# Side-chain swaps in a nanobody designed against UPF0102 protein ENL50_10965

The target was UPF0102 protein ENL50_10965 from a Deltaproteobacteria bacterium.

Target sequence: MFFKQKLGEKGEKLARGYLRKKGYRILEERYRTRFGELDLICREGKTIIFVEVRARKLEDGIKVEESIRDRKIEHLVKSAQVWLGRKRLKGFKLRFDLISVNFAIHPPELVHYPGWIQSHLDL

Starting nanobody (VHH), numbered sequentially along the chain: QVQLVESGGGLVQAGGSLRLSCAASGFTSSILVMYWYRQAPGKEREWVAAIYTLIDKTEYADSVKGRFTISRDNAKNTVYLQMNSLKPEDTAVYYCYVQGVGTYWGQGTQVTVSA

Structure prediction before any mutation:
Amino acid sequence: MFFKQKLGEKGEKLARGYLRKKGYRILEERYRTRFGELDLICREGKTIIFVEVRARKLEDGIKVEESIRDRKIEHLVKSAQVWLGRKRLKGFKLRFDLISVNFAIHPPELVHYPGWIQSHLDL
Amino acid sequence: QVQLVESGGGLVQAGGSLRLSCAASGFTSSILVMYWYRQAPGKEREWVAAIYTLIDKTEYADSVKGRFTISRDNAKNTVYLQMNSLKPEDTAVYYCYVQGVGTYWGQGTQVTVSA
Repeated sequence: MFFKQKLGEKGEKLARGYLRKKGYRILEERYRTRFGELDLICREGKTIIFVEVRARKLEDGIKVEESIRDRKIEHLVKSAQVWLGRKRLKGFKLRFDLISVNFAIHPPELVHYPGWIQSHLDL
Repeated sequence: QVQLVESGGGLVQAGGSLRLSCAASGFTSSILVMYWYRQAPGKEREWVAAIYTLIDKTEYADSVKGRFTISRDNAKNTVYLQMNSLKPEDTAVYYCYVQGVGTYWGQGTQVTVSA
């Protein structure tokens, strides 16, 4: 049945494998700040990519996308700024990606949305 | 079209002050970090200061710490550099640089500090 915590871990593992196969270098996993947690932080060339991973299974107590237009985008951006300040990475482009992993499909369906999160960022 | 327009440069005597401005326009996505860089004649462009748009954090190069203050106006999408206790060594073209989805440089404004 549904194992939300274990499902999230599996989703992140699949996302890491996908990103590495695409040539991304993983810099951080589950980076915590006072504003929240960044699932993955990656680098591709001169671009730093902050990745949110959403793992889901069919209707086992979770709606199609539990994120209801996710109001945490500001917290993700604040957490990214904390990380940037600590690392002092000047001159890099920044990107905020979504990866969705659907475990209701075999094998699990992974969809990568480059830049999706920042397209909803205003400010 | 994205534009960064610097202003406020000029000639000032050592010990004096100047305030630089960089107005950002044409952005379709948020700016995450705003910077000032400078380039003295014959030298490489060097970082001076940074401001983070949401966490309200500022950083400074050691050579300007305590003398320069970076700030911003959220409503106008404008970043400032208040430069106090200026020295001849501060003479340079000052550039605004913004970091977000893309990266963009301004055209620069000349600051000249006479002895």

All structures were predicted, and every binding outcome was computed from their interfaces rather than measured.

## Round 1: Y35W/Y52I/V101L

The outcome of Y35W/Y52I/V101L was a large loss of predicted binding relative to the starting design, which remained the parent sequence. Before the swaps, the binder's Tyr35 (CDR1) grazed target Leu89, Tyr52 (CDR2) lay against target Gln81 and Gly85, and Val101 (CDR3) met target Gln118. The variant could not be placed reliably, and the effects of enlarging one ring, removing another and lengthening the valine could not be separated.

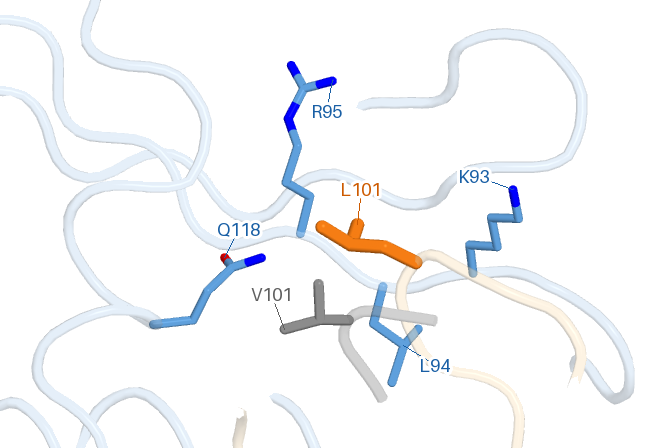
V101L laid onto the parent pose near target Lys93, Leu94, Arg95 and Gln118, with the old side chain gray, the new one orange and target residues blue. These views use one predicted model apiece and draw its polar contacts as dashes; the text goes by what most predictions agree on, which may be fewer bonds.

## Round 2: L32F

L32F made no real difference to predicted complex formation, and the parent sequence was kept. In CDR1, Leu32 rested on target Val77, Leu94 and Phe96, with a backbone hydrogen bond to target Gln81. Phe32 instead met target Leu123, while the binder's Ile31 picked up target Val77. One set of hydrophobic contacts apparently compensated for another.

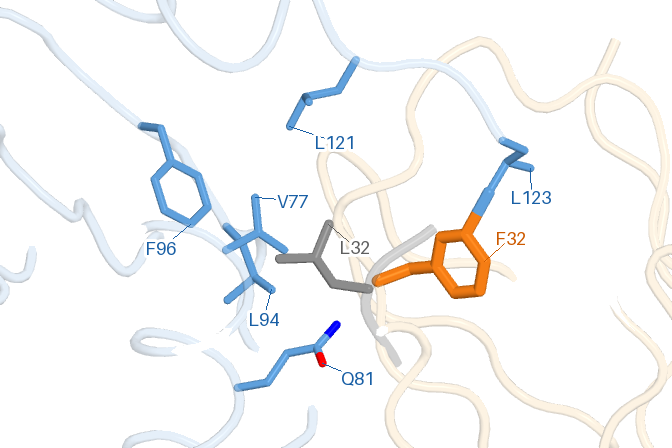
L32F with target Val77, Gln81, Leu94, Phe96 and Leu123.

## Round 3: L54E

The CDR2 swap L54E was predicted to be destabilizing and was dropped. Leu54 had contacted target Val77, Lys78, Gln81 and Leu123, and its backbone hydrogen-bonded to that glutamine. No dependable pose emerged with glutamate. A charge beside partly hydrophobic surface may have been costly in this parent sequence.

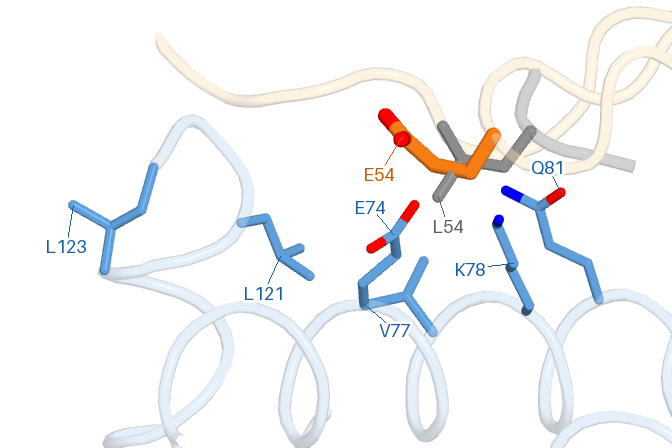
L54E with target Glu74, Val77, Lys78, Gln81 and Leu123.

## Round 4: G100Y

Predicted binding with G100Y worsened sharply. Gly100 in CDR3 had formed a main-chain hydrogen bond with the backbone of target Leu94. Glycine permits close approach and unusual backbone angles, either of which tyrosine could have prevented, although the variant's placement was too uncertain to show this. The swap was discarded.

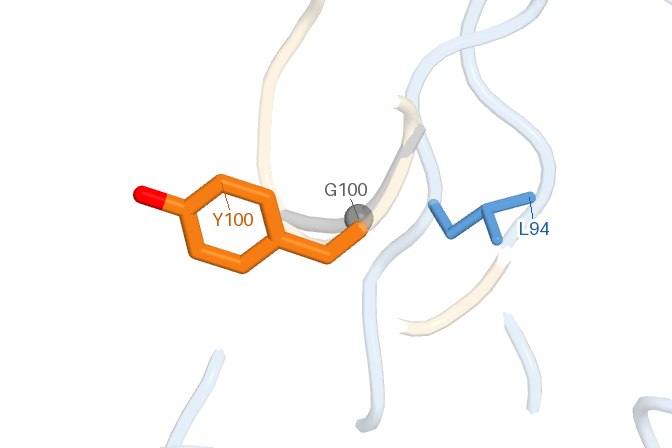
G100Y laid onto the parent pose beside target Leu94.

## Round 5: Y35F/G100D

Once Y35F/G100D was introduced, the modelled interaction weakened, and neither swap was kept. The binder lost the Tyr35 hydroxyl near target Leu89 and gained a charged side chain where Gly100 had bonded to target Leu94. Losing glycine was a plausible cause, but the paired swaps and an unresolved pose left this open.

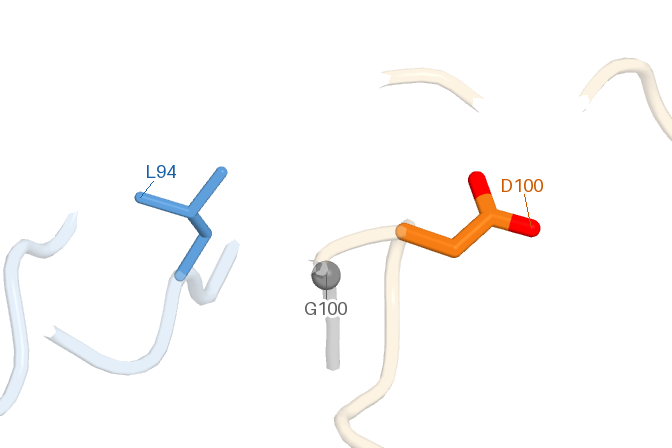
G100D beside target Leu94.

## Round 6: Y97F/V101I/T103D

Y97F/V101I/T103D strongly destabilized the predicted complex, so the parent sequence stood. In its CDR3, Tyr97 lightly touched target Gly91 and Phe92, Val101 lay against target Gln118, and Thr103 skimmed target Phe92 and Lys93. The variant had no trustworthy pose to distinguish the effects of the missing hydroxyl, added bulk and new charge.

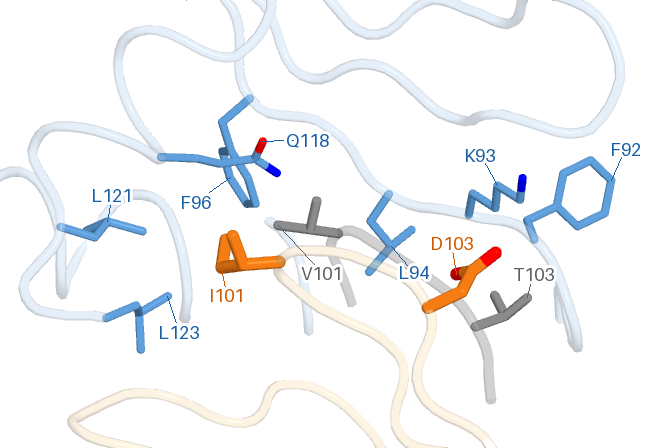
V101I and T103D with target Phe92, Lys93, Leu94, Phe96 and Gln118.

## Round 7: Y97H

The outcome of Y97H was a large loss of computed binding, and tyrosine was retained. With the smaller, more polar histidine in CDR3, the binder found no well-defined position. The marginal contacts of Tyr97 with target Gly91 and Phe92 did not explain a loss of this size.

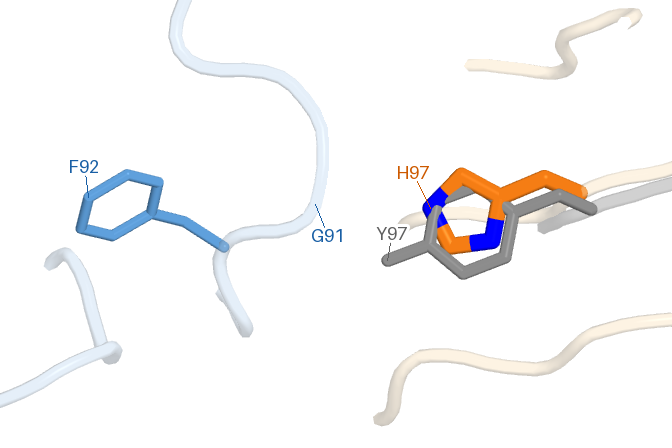
Y97H with target Gly91 and Phe92.

## Round 8: L32F/L54E/T103I

L32F/L54E/T103I brought a gain in predicted complex formation and became the parent sequence. Phe32 kept the leucine's contacts with target Val77, Leu94 and Phe96 and extended its packing to Ala80, Gln81 and Leu84 on the target helix. Glu54 still met target Val77 and Gln81 but gave up Lys78 and Leu123. Both binder positions retained their backbone hydrogen bonds to target Gln81. In CDR3, Ile103 settled against target Phe92 and Lys93, which threonine had only skimmed.

Elsewhere, the binder's Tyr97 and Gln99 gained hydrogen bonds to the backbone of target Lys90, with Gln99 also packing there, while Ser30 lost its packing against target Leu123. Because L32F alone had been neutral and L54E alone unfavorable, the gain may have come from the more hydrophobic Ile103 or from the swaps acting together.

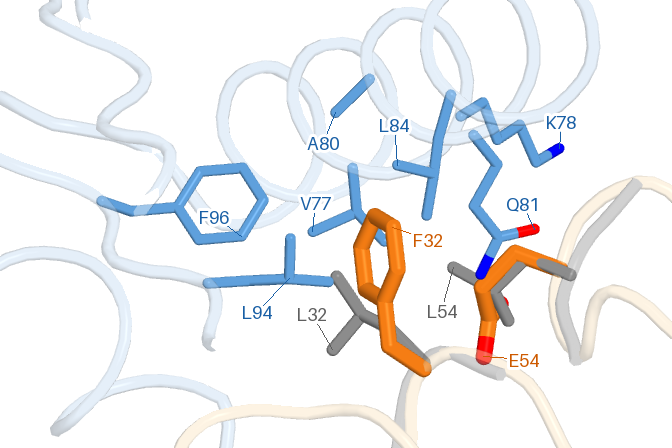
L32F and L54E with target Val77, Lys78, Ala80, Gln81, Leu84, Leu94 and Phe96.

## Round 9: S30Y/G102I

S30Y/G102I was predicted to be strongly destabilizing relative to the new parent sequence and was dropped. Ser30 in CDR1 had only brushed target Leu121 and Asp122, as Gly102 in CDR3 had target Lys93. Bulkier residues may have crowded the interface or reshaped the loops, but no reliable pose was available to confirm either.

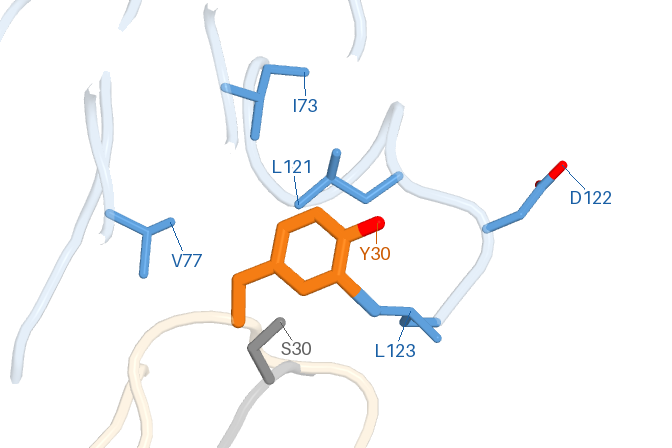
S30Y with target Ile73, Val77, Leu121, Asp122 and Leu123.

## Round 10: E54T

Predicted binding with E54T worsened, and glutamate stayed in CDR2. Thr54 kept the contact with target Val77 and the backbone bond to target Gln81, reached target Lys78, and exchanged packing on the glutamine for another hydrogen bond. Farther away, the binder's Tyr97 and Gln99 lost their hold on target Lys90. Tyr97 bonded to the backbone of target Gly91 instead, and binder Tyr37 met the lysine. This distant rearrangement may have mattered more than the local changes.

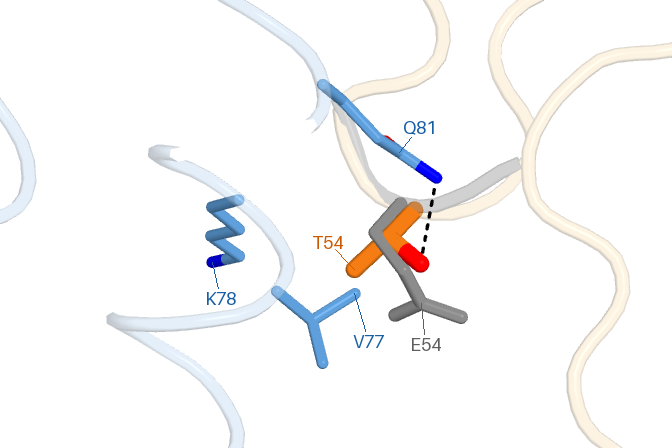
E54T with target Val77, Lys78 and Gln81.

## Round 11: Y35F

Once Y35F was introduced alone, the modelled interaction weakened, and the swap was not kept. Either ring at this CDR1 position lay against target Lys90, but the binder's Phe32 lost target Val77, Leu94 and Phe96. New contacts from binder Ile31, Trp47 and Tyr97 to target Val77, Arg88 and Gly91, respectively, apparently did not compensate. The hydroxyl may have helped to seat the binder so that Phe32 reached its hydrophobic patch.

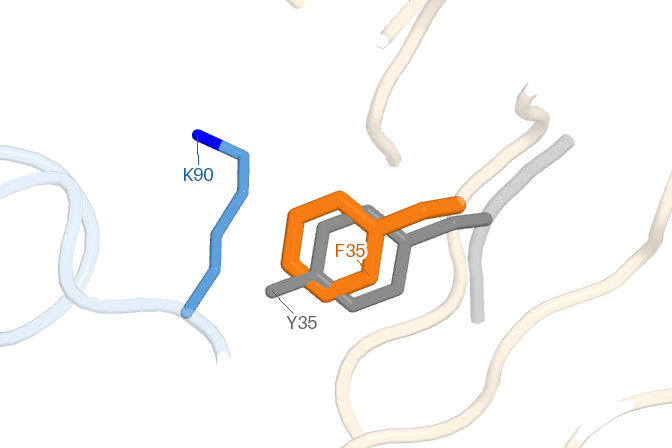
Y35F beside target Lys90.

## Round 12: Y52Q/Y97F/G100Y

Y52Q/Y97F/G100Y greatly destabilized the predicted complex and was discarded. The swaps removed the ring lying on target Gln81 and Gly85, deleted the hydroxyl of the tyrosine bonded to target Lys90, and added bulk opposite target Leu94. The resulting pose was uncertain. G100Y had been damaging alone and might have sufficed here.

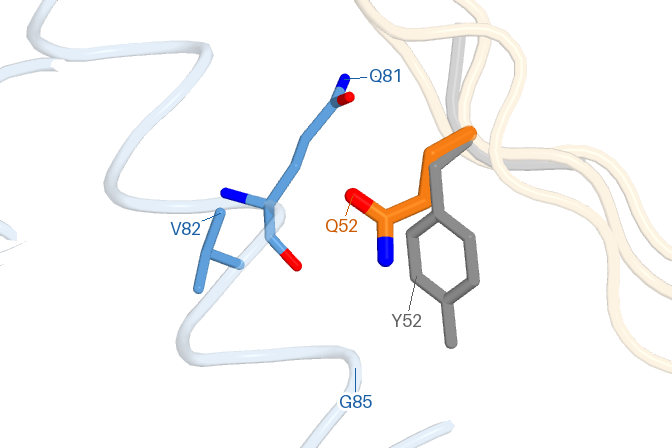
Y52Q laid onto the parent pose near target Gln81, Val82 and Gly85.

## Round 13: F32L/I103D

The outcome of F32L/I103D was a large loss of predicted binding, leaving the parent sequence unchanged. Phe32 had bridged the target's helix and strand, and Ile103 had covered target Phe92 and Lys93; their replacements could not be located with confidence. Leu32 had been tolerated in the starting design, whereas Asp103 also featured in the loss in round 6. The aspartate was therefore the likelier cause, though it was not tested alone.

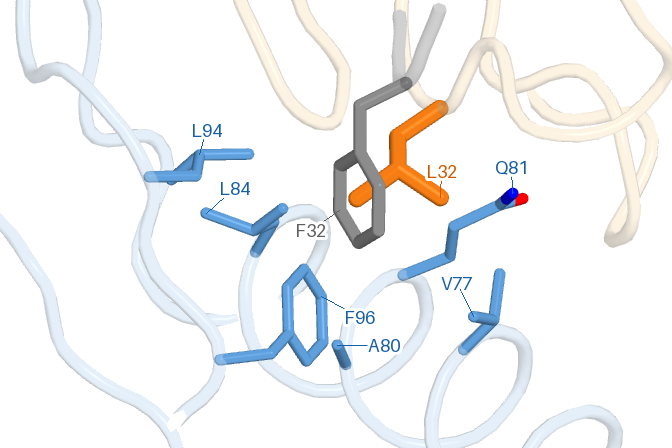
F32L with target Val77, Ala80, Gln81, Leu84, Leu94 and Phe96.

## Round 14: Y52K/G100S

Y52K/G100S caused a large loss in computed complex formation and was rejected. A flexible, charged lysine replaced the binder ring resting on target Gln81 and Gly85, while serine replaced the glycine bonded to target Leu94. No convincing pose remained. Even a small side chain may have been too much at position 100, but losing Tyr52 could equally have been responsible.

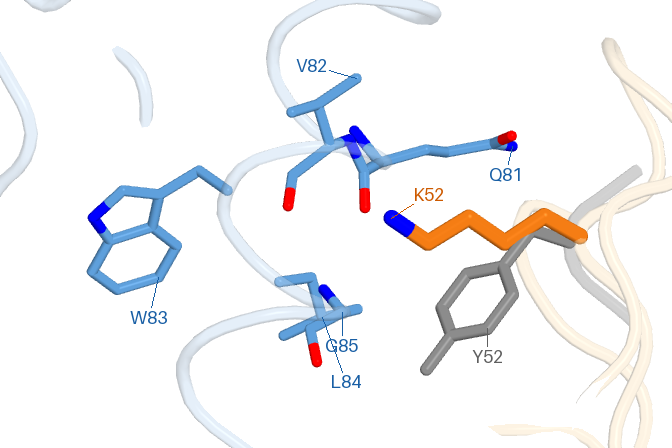
Y52K laid onto the parent pose along target residues Gln81 to Gly85.

## Round 15: F27K

F27K was predicted to be strongly stabilizing and was carried into the parent sequence. Phe27 in CDR1 had made no consistent target contact, whereas Lys27 lay against target Leu123 and hydrogen-bonded to its backbone. That leucine ended the target chain, so a positive side chain may have suited the terminal carboxylate and the adjacent target Asp122. The binder's Thr53 also gained a backbone hydrogen bond to target Gln81, while Gln99 lost its packing against target Leu94.

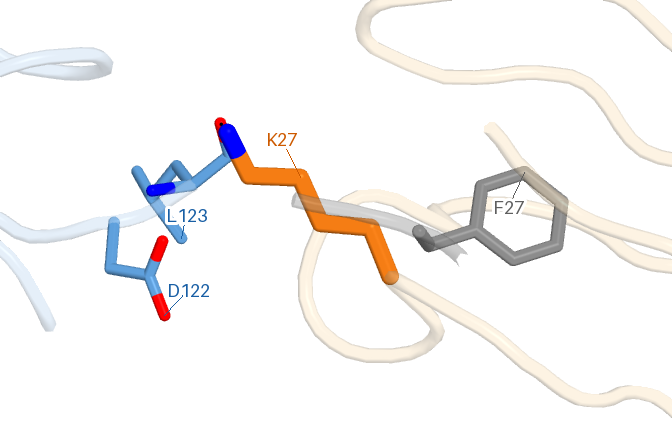
F27K with target Asp122 and Leu123.

## Round 16: S29T/V101L

Predicted binding with S29T/V101L improved, and both swaps entered the parent sequence. In CDR1, Ser29 had hydrogen-bonded to the backbone of target Asp122; Thr29 bonded to that of target Leu121 and also packed against it. In CDR3, Leu101 kept target Gln118 and reached target Phe96. Binder Lys27 no longer packed against target Leu123.

Added nonpolar contact plausibly explained the gain, although neither swap could be credited alone. The result also suggested that the loss in round 1 owed more to Y35W or Y52I than to V101L, albeit in a different parent sequence.

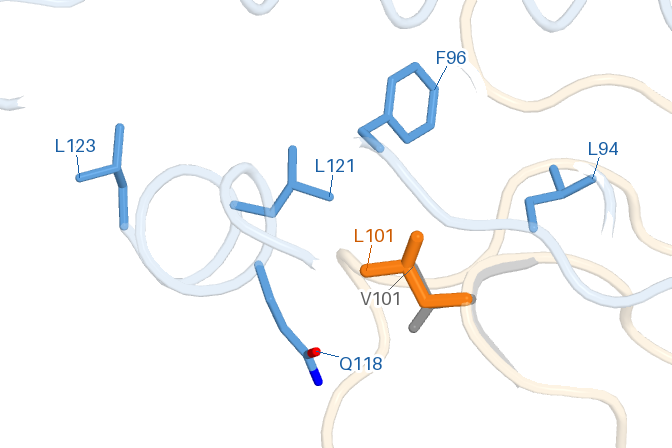
V101L with target Leu94, Phe96, Gln118, Leu121 and Leu123.

## Round 17: F32S/K57R/L101G

Once F32S/K57R/L101G was introduced, the modelled interaction weakened greatly, and the swaps were dropped. Phe32 had contacted target Val77, Gln81, Leu94, Phe96 and Leu121, and Leu101 had met target Phe96 and Gln118, whereas Lys57 in CDR2 only grazed target Gly85. The variant lacked a settled pose. Stripping two hydrophobic side chains seemed a likelier cause than the conservative change to arginine.

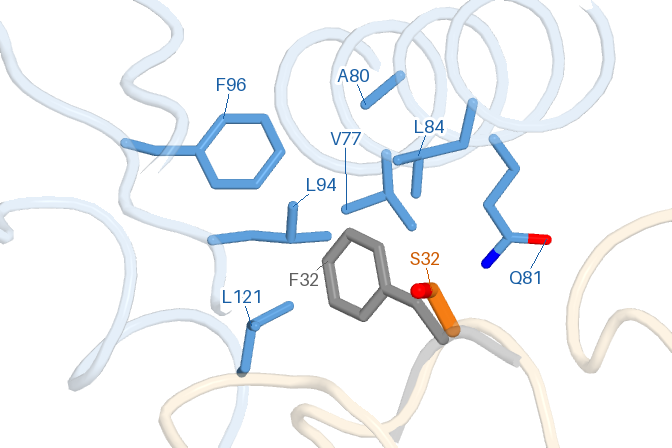
F32S laid onto the parent pose among target Val77, Gln81, Leu94, Phe96 and Leu121.

## Round 18: G100E

G100E strongly destabilized the predicted complex and was not adopted. The binder, previously joined to the backbone of target Leu94 through Gly100, could no longer be positioned reliably. Every variant carrying tyrosine, aspartate, serine or glutamate here had fared worse, consistent with a need for glycine's size or flexibility.

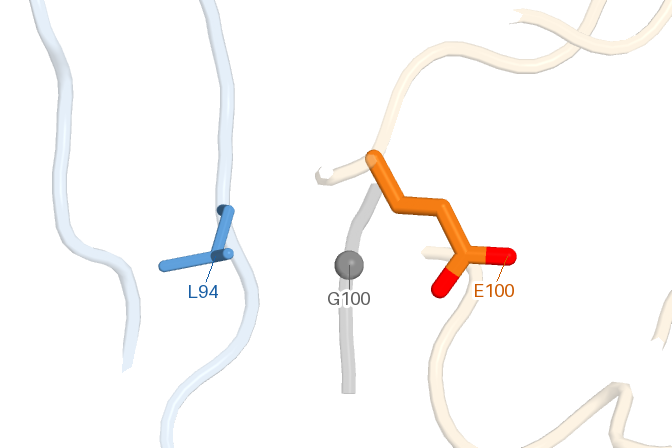
G100E beside target Leu94.

## The design carrying F27K/S29T/L32F/L54E/V101L/T103I

The best design came from round 16 and also carried the swaps from rounds 8 and 15. Its interface was modelled with confidence, and its predicted binding was far better than that of the starting nanobody.

Final sequence: QVQLVESGGGLVQAGGSLRLSCAASGKTTSIFVMYWYRQAPGKEREWVAAIYTEIDKTEYADSVKGRFTISRDNAKNTVYLQMNSLKPEDTAVYYCYVQGLGIYWGQGTQVTVSA

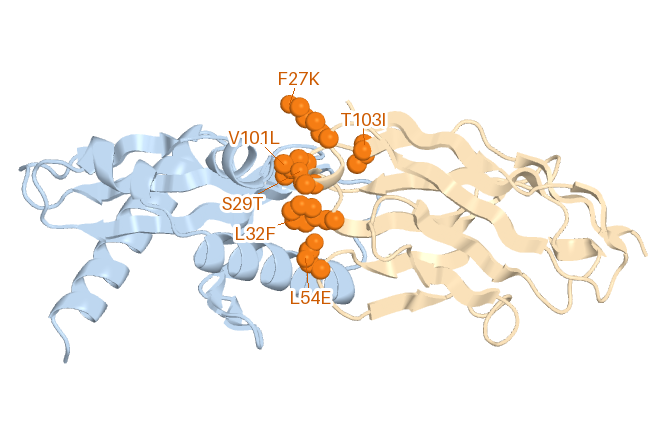
The whole final complex, with the target pale blue, the binder pale orange and side chains that differ from the start as orange spheres.

## What the predictions favored

The predictions favored hydrophobic side chains against the target's helix and strand: Phe32 on target Val77, Leu94 and Phe96, Leu101 beside target Phe96, and Ile103 along target Lys93. These were gained only in combinations. In CDR2, Tyr52 and the unvaried Ile55 lay on the helix, while the backbone at binder positions 32 and 53 to 55 hydrogen-bonded to target Gln81. Position 54 depended on context, since glutamate was worse than leucine as a lone swap but better than threonine later.

Polar contacts surrounded this core. The models preferred tyrosine at binder positions 35 and 97, near target Lys90, and retained the bonds from Gln99 to the backbone of that target loop and the salt bridge from Glu59 to target Arg88. Near the target's C-terminus, lysine at binder position 27 gave the only gain traced to a single swap, and Thr29 offered both a hydrogen bond and packing.

The predictions disfavored replacing the binder's Gly100, removing the Tyr35 hydroxyl and placing histidine at position 97. On the weaker evidence of combined swaps, they also argued against losing Tyr52, placing aspartate at 103, adding bulk at 30 and 102, and shrinking the side chains at 32 and 101.